Target, a DUF1330 domain-containing protein from Alphaproteobacteria: MAKGYMVVHLNVTDPEQFERYREKVPATIAKYGGRYLVRGGAMETMEGDELPPRTVMLEFDSVEQAKAWYTSPEYQEIIGLRLGASTGQAQIVEGID

Starting antibody Fv: VH: QVQLVQSGAEVKKPGSSVKVSCKASGGSIRYLLISWVRQAPGQGLEWMGWIFPFKGKTNYAQKFQGRVIITADESSNTAYMELNSLKSEDTAVYYCAKGAFYFSWNSPSVILLYFFIWGQGTMVTVSS VL: DIVLTQTPLSLPVSLGDQASISCRSSQSLVNIGGKVLLHWYLQKPGQSPKLLIYKASNRFSGVPDRFSGSGSGTDFTLKISRVEAEDLGVYFCSQSSNDSPYTFGAGTKLELK

The predicted pose of the binder on its target:
């Protein structure tokens, strides 16, 4: 079964509030079987327009499991901390077998 | 943890208006999707509408369109539901509730899922 | 609008009984993406409704495992394997389909015989 990936590019606008989000979010990810592949690692633009500089990549057992995490009460309780402390984009992407 | 605390019970005359408040704590109202749901005595639940201040959006059930106004005041961290032209059948407990949501590139761009935090309810009685 | 029909409307039980509540939808609640848009709430006497089951089968935090939800399409079921006194109250199903305003079933009152 193909993995599900959450791919996020953020510009952190409130570092103090974002840190509160960063402290809470790993437990929500783990509850739904997710793991970090990238968590704010250094980024270099190779081509095209600059993306927001903070990259996060999460791996879940499936796209359905990634969506289950995002729509869960556990994540929904804390999503406001991220929305209030950053701008950017987030996508769920199907992996290969 | 977010908590929702509502204003006290109200008694109103037919034809008047009521404005019920829902104060949030433990998080900014700006990033909460707040729905209003009512329950007439001995009856079931009826969704009235929601507000999501972060997106500047409201959504009203057709039955209440034109009579209900849902607003939020970020400075007091409080959502409000105002129901106008009250009738005796508007006698109910009015609840606010925090909804889970996700974003969609299609319309509508904010999708409500379920309610997982509820206020304590506000009894509104409409009688002569 | 999507209509949710709950049966029974009243369910008298003895403590320790198994209980089963049905919710039938006038339209399928599984969208093109396979998401199940049916939820269950419990309202105990004198209290606000509380989320019990979301997305047909997921127990909300703190909900005992004697509660289970199942179903797909138009037919959904909530089961309680062994009714306890704190389970008494009114159970509502609800739906969150994009094609309809948010609606609730009429409720099922779980009460002692």

The site is mostly helical, centered on target residues Lys67 to Gly84. Numbering is sequential along each chain, and antibody residues are marked VH or VL. All structures and outcomes here are computed, not measured. Each mutant is built on and compared with the template, the best design so far.

## VH 54 and VL 37

VH Phe54 packs against target Leu83, while VL Leu37 has no steady contact. What do VH F54L and VL L37M do?

Prediction: The mutant ranks worse. VH Leu54 only grazes Leu83 and VL Met37 makes no steady contact, so lost packing may be the cost.

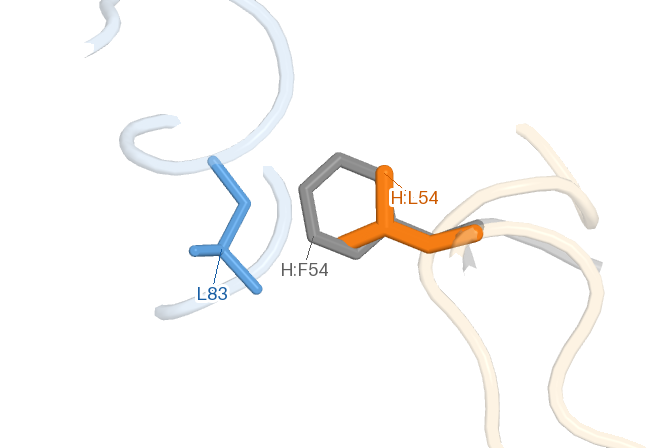
VH F54L beside Leu83, with the old side chain gray, the new one orange and target residues blue. Here and below, any dashes link polar atoms that lie close in one sampled model; the text follows the consensus of the predictions, so the two can differ.

## VH 113 and 117

VH Leu113 rests on target Thr71, and VH Ile117 brushes Glu77. How do VH L113W and I117V fare?

Prediction: Far worse, with no reliable pose. Tryptophan may be too bulky beside Thr71, though either substitution could be responsible.

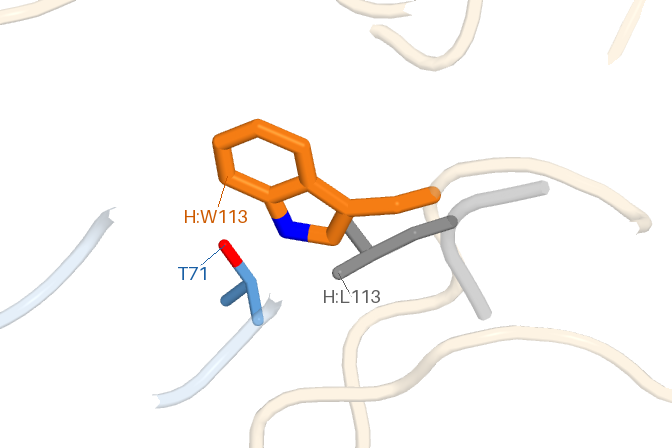
VH L113W beside target Thr71.

## VH 98, 101, 116 and VL 60

VH Lys98 forms a salt bridge with target Glu77. VH Phe101 packs on Ile79 and makes a backbone hydrogen bond to Gln76. VH Phe116 covers Pro73, Gln76 and Glu77, and VL Phe60 also meets Pro73. What about VH K98R, F101V and F116I with VL F60K?

Prediction: These are expected to hurt badly, and the binding mode becomes uncertain. Removing several rings probably strips away too much packing surface.

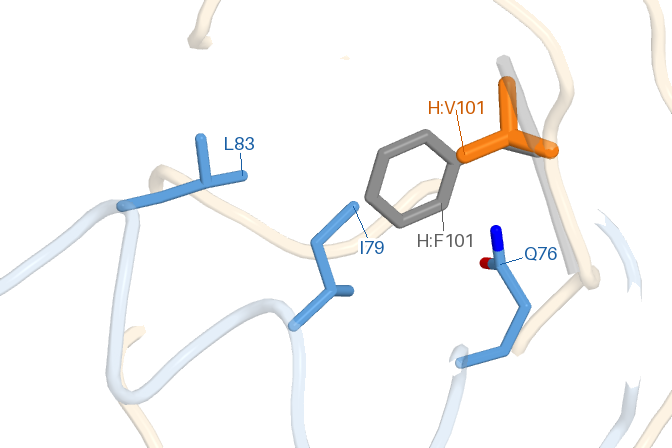
VH F101V with target Gln76, Ile79 and Leu83.

## VH 115 and VL 35

VH Phe115 has no steady contact, and VL Lys35 just reaches target Lys67. What follows from VH F115L and VL K35L?

Prediction: The mutant ranks better and becomes the template. Neither leucine touches the target steadily, but VL Gly33 gains a backbone hydrogen bond to Lys67. Removing a positive charge near that lysine may let the loop approach.

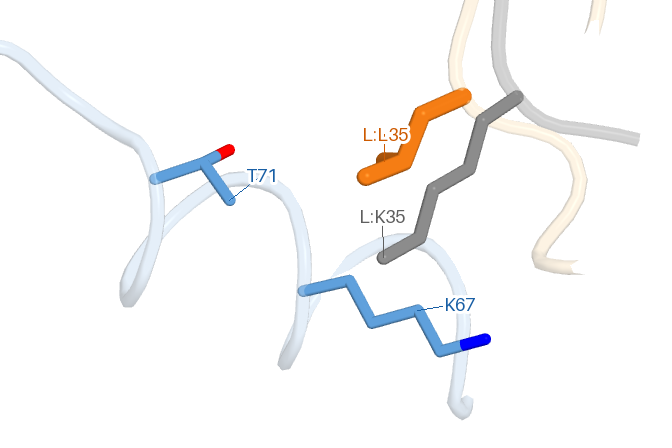
VL K35L near target Lys67 and Thr71.

## VL 33 and 37

VL Gly33 bonds to target Lys67 through its backbone, while VL Leu37 lacks a steady partner. What do VL G33I and L37M bring?

Prediction: They are expected to help, and both carry forward. VL Ile33 keeps the bond, VL Met37 still has no steady contact, and VH Phe103 regains its starting contact with Leu83. Replacing flexible glycine might steady the loop, though neither substitution is tested alone.

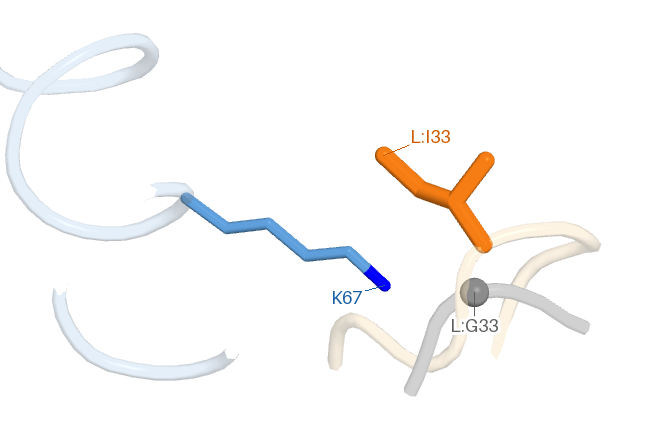
VL G33I beside target Lys67.

## VH 32 and 54

VH Leu32 makes no steady contact, and VH Phe54 lies against target Leu83. How does VH L32D do alongside F54L?

Prediction: The pair ranks worse. VH Leu54 still packs on Leu83, but Glu77 loses its salt bridge to VH Lys98 and its backbone hydrogen bond from VH Val2. The new aspartate has no steady target contact, yet its charge might disturb this region.

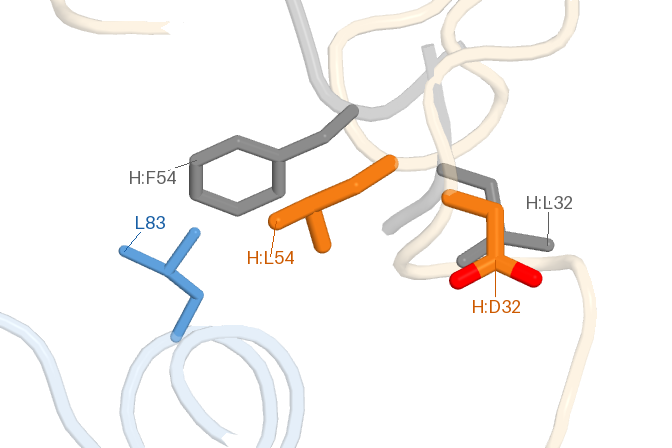
VH F54L and L32D, with target Leu83.

## VH 31 and 32

VH Tyr31 covers target Gly80, Leu83 and Gly84, next to the noncontacting VH Leu32. What happens with VH Y31L and L32D?

Prediction: This is expected to hurt. VH Leu31 keeps the tyrosine's partners, but the same Glu77 bonds vanish and VH Phe116 leaves Pro73. Suspicion falls on L32D, which this mutant shares with the previous one.

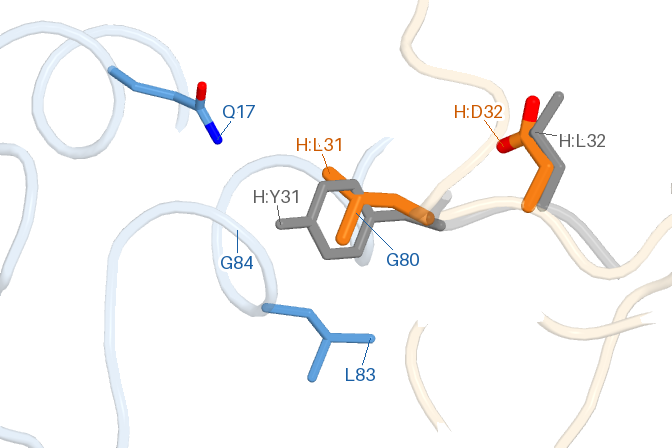
VH Y31L and L32D, with target Gln17, Gly80, Leu83 and Gly84.

## VH 31 and 54

VH Tyr31 and Phe54 both pack on target Leu83, and the tyrosine also covers Gly80 and Gly84. How do VH Y31N and F54W compare?

Prediction: They rank far worse. VH Trp54 packs on Leu83 and hydrogen bonds to its backbone, but VH Asn31 retains only Gly80, and VH Phe116 loses Pro73. The new bond apparently cannot offset the lost packing.

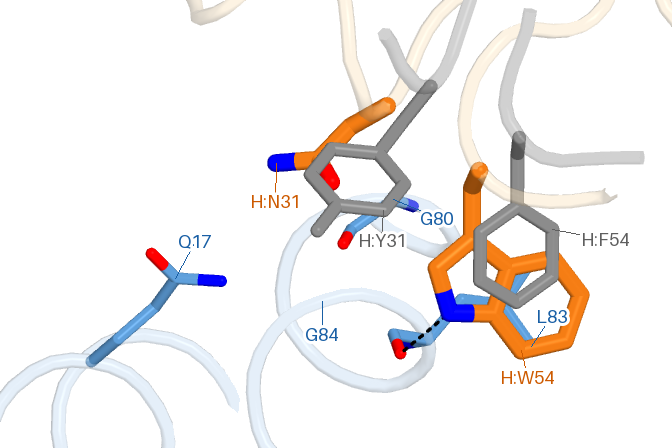
VH Y31N and F54W, with target Gln17, Gly80, Leu83 and Gly84.

## VH 113 and 114

VH Leu113 touches target Thr71, while VH Tyr114 hydrogen bonds to that residue's backbone and packs on Pro73. Where do VH L113Y and Y114K lead?

Prediction: The mutant ranks far worse and has no dependable pose. Lysine offers proline no flat ring, and tyrosine may crowd position 113.

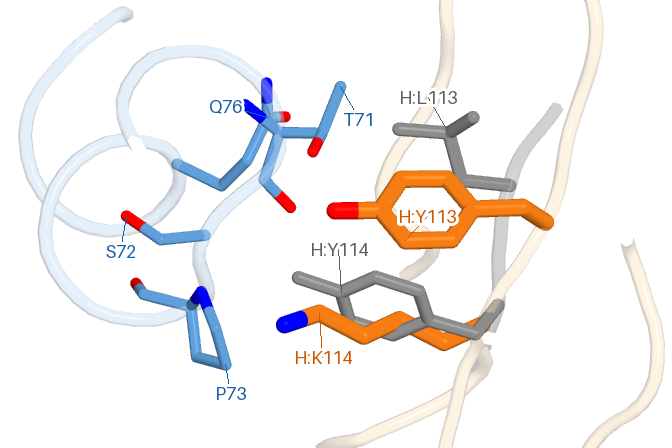
VH Y114K and L113Y laid onto the template's pose, with target Thr71, Ser72, Pro73 and Gln76.

## VH 102 and 114

VH Tyr102 packs against target Tyr70, and VH Tyr114 engages Thr71 and Pro73. What is the effect of VH Y102Q and Y114I?

Prediction: They are expected to hurt greatly, leaving the placement unresolved. Isoleucine is hydrophobic but lacks a hydroxyl for Thr71, and glutamine likely covers Tyr70 poorly.

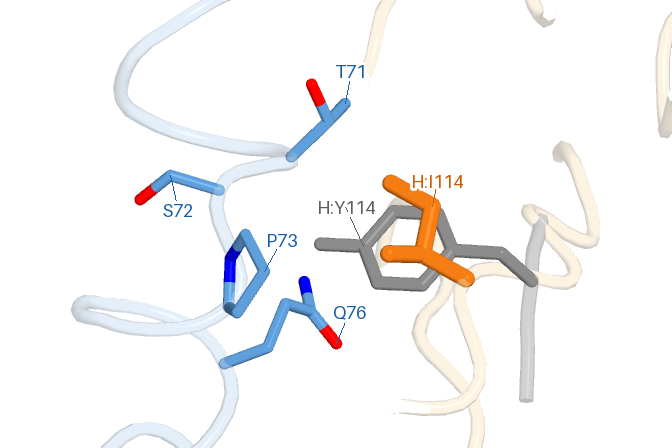
VH Y114I with target Thr71, Ser72, Pro73 and Gln76.

## VH 101, 114 and VL 54, 60

VH Phe101 bonds to target Gln76 and packs on Ile79 and Leu83. VH Tyr114, VL Tyr54 and VL Phe60 surround Pro73, and the tyrosines have bonded to Thr71 and Tyr32, respectively. What about VH F101N and Y114I with VL Y54I and F60L?

Prediction: The ranking is far worse, and no convincing pose emerges. Aromatic faces pack well on proline, so dismantling this cluster is a plausible cause.

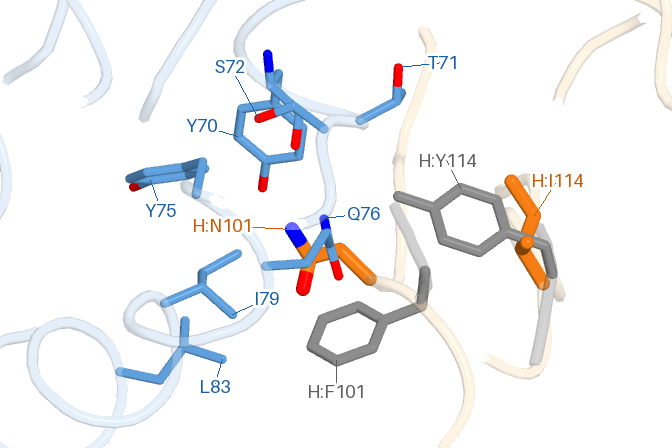
VH F101N and Y114I laid onto the template's pose, with target residues including Thr71, Gln76, Ile79 and Leu83.

## VH 101 to 103 and 116

VH Phe101, Tyr102 and Phe103 together cover target Tyr70, Ile79 and Leu83, while VH Phe116 meets Pro73 and Gln76. How do VH F101G, Y102D, F103M and F116L fare?

Prediction: The mutant ranks far worse. VH Gly101 keeps only the backbone bond to Gln76, VH Asp102 and Met103 merely skim the target, and VH Leu116 holds only Pro73. The Glu77 salt bridge also goes. VH Trp105 newly packs on target Leu10, Arg82 and Leu83, apparently without making up for the missing rings.

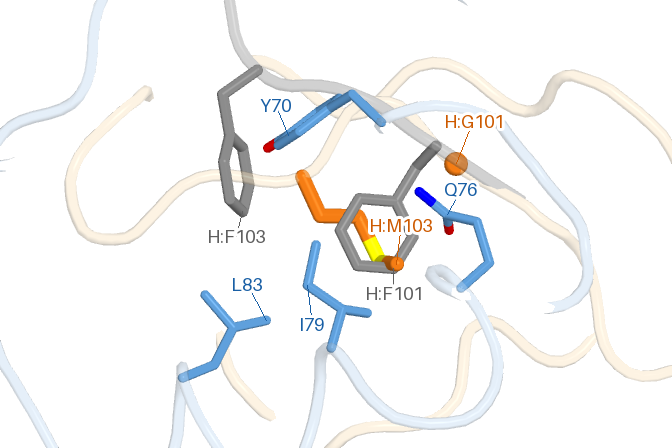
VH F101G and F103M, with target Tyr70, Gln76, Ile79 and Leu83.

## VH 31, 53, 54 and 105

VH Tyr31 covers target Gly80, Leu83 and Gly84, and VH Phe54 meets Leu83. VH Pro53 and Trp105 have no steady contacts. What do VH Y31L, P53A, F54L and W105E do?

Prediction: The set is expected to help and becomes the template. VH Leu31 shifts to Gly80 and Leu81, while VH Leu54 covers Leu83 and Gly84. Both leucines appeared in worse-ranking mutants, so context seems to matter. VH Ala53 and Glu105 make no steady contacts, but might relax a loop and replace exposed hydrophobic surface.

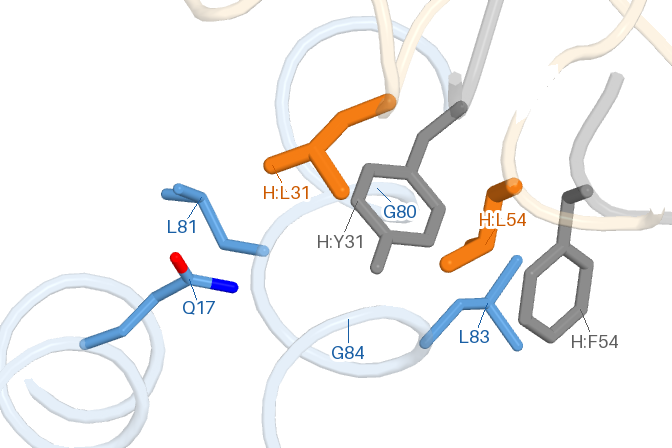
VH Y31L and F54L, with target Gln17, Gly80, Leu81, Leu83 and Gly84.

## VH 101 and 114

VH Phe101 engages target Gln76, Ile79 and Leu83, and VH Tyr114 holds Thr71 and Pro73. What comes of VH F101S and Y114R?

Prediction: They rank far worse, without a trustworthy pose. Serine is probably too small and polar for the hydrophobic patch, and arginine a poor partner for proline.

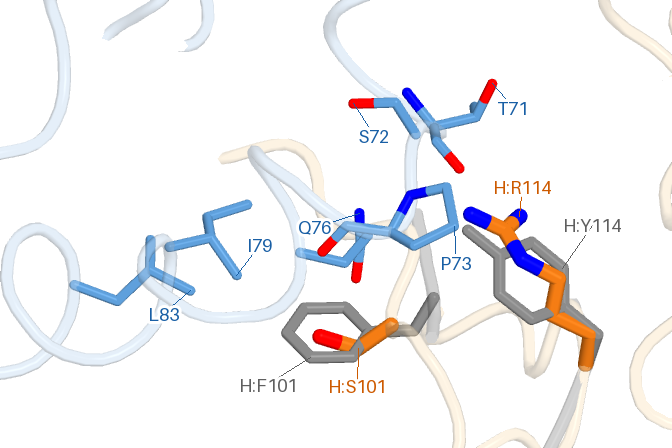
VH Y114R and F101S laid onto the template's pose, with target Thr71, Ser72, Pro73, Gln76, Ile79 and Leu83.

## VH 98 and 101

VH Lys98 now hydrogen bonds to the backbone of target Glu77, while VH Phe101 bonds to Gln76 and packs on Ile79 and Leu83. How do VH K98Y and F101N rank?

Prediction: Far worse. VH Tyr98 bonds to the Gln76 backbone instead, and VH Asn101 keeps its backbone bond but loses the packing. Hydrogen bonds alone seem insufficient here.

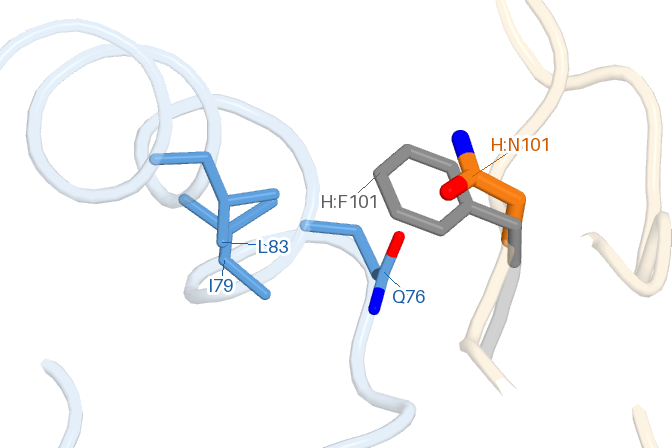
VH F101N with target Gln76, Ile79 and Leu83.

## What the target wants

The best design carries VH Y31L, P53A, F54L, W105E and F115L with VL G33I, K35L and L37M. It ranks far better than the start and has a confidently predicted interface.

Final design: VH: QVQLVQSGAEVKKPGSSVKVSCKASGGSIRLLLISWVRQAPGQGLEWMGWIFALKGKTNYAQKFQGRVIITADESSNTAYMELNSLKSEDTAVYYCAKGAFYFSENSPSVILLYLFIWGQGTMVTVSS VL: DIVLTQTPLSLPVSLGDQASISCRSSQSLVNIIGLVMLHWYLQKPGQSPKLLIYKASNRFSGVPDRFSGSGSGTDFTLKISRVEAEDLGVYFCSQSSNDSPYTFGAGTKLELK

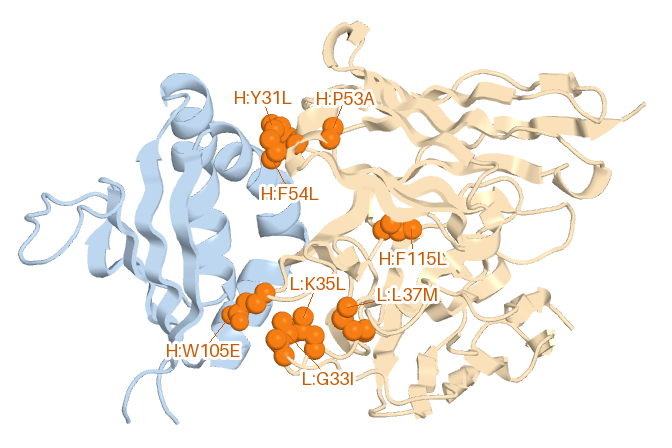
The final complex, with the target pale blue, the binder pale orange and substituted side chains as orange spheres.

The predictions favor keeping an aromatic core, although every substitution was tested in combination. VH Phe101 and Phe103 cover the hydrophobic patch of target Ile79 and Leu83, and VH Tyr102 meets Tyr70. VH Tyr114, VH Phe116, VL Tyr54 and VL Phe60 surround Pro73. Target Thr71 takes hydrogen bonds from VH Tyr114 and VL Lys55, and Glu77 pairs with VH Lys98.

The predicted gains come from the edges, with leucines at VH 31 and 54 along Gly80 to Gly84, and uncharged VL 33 and 35 near Lys67. The predictions argue against aspartate at VH 32, large rings at VH 113 and, above all, giving up the aromatics at VH 101 and 114.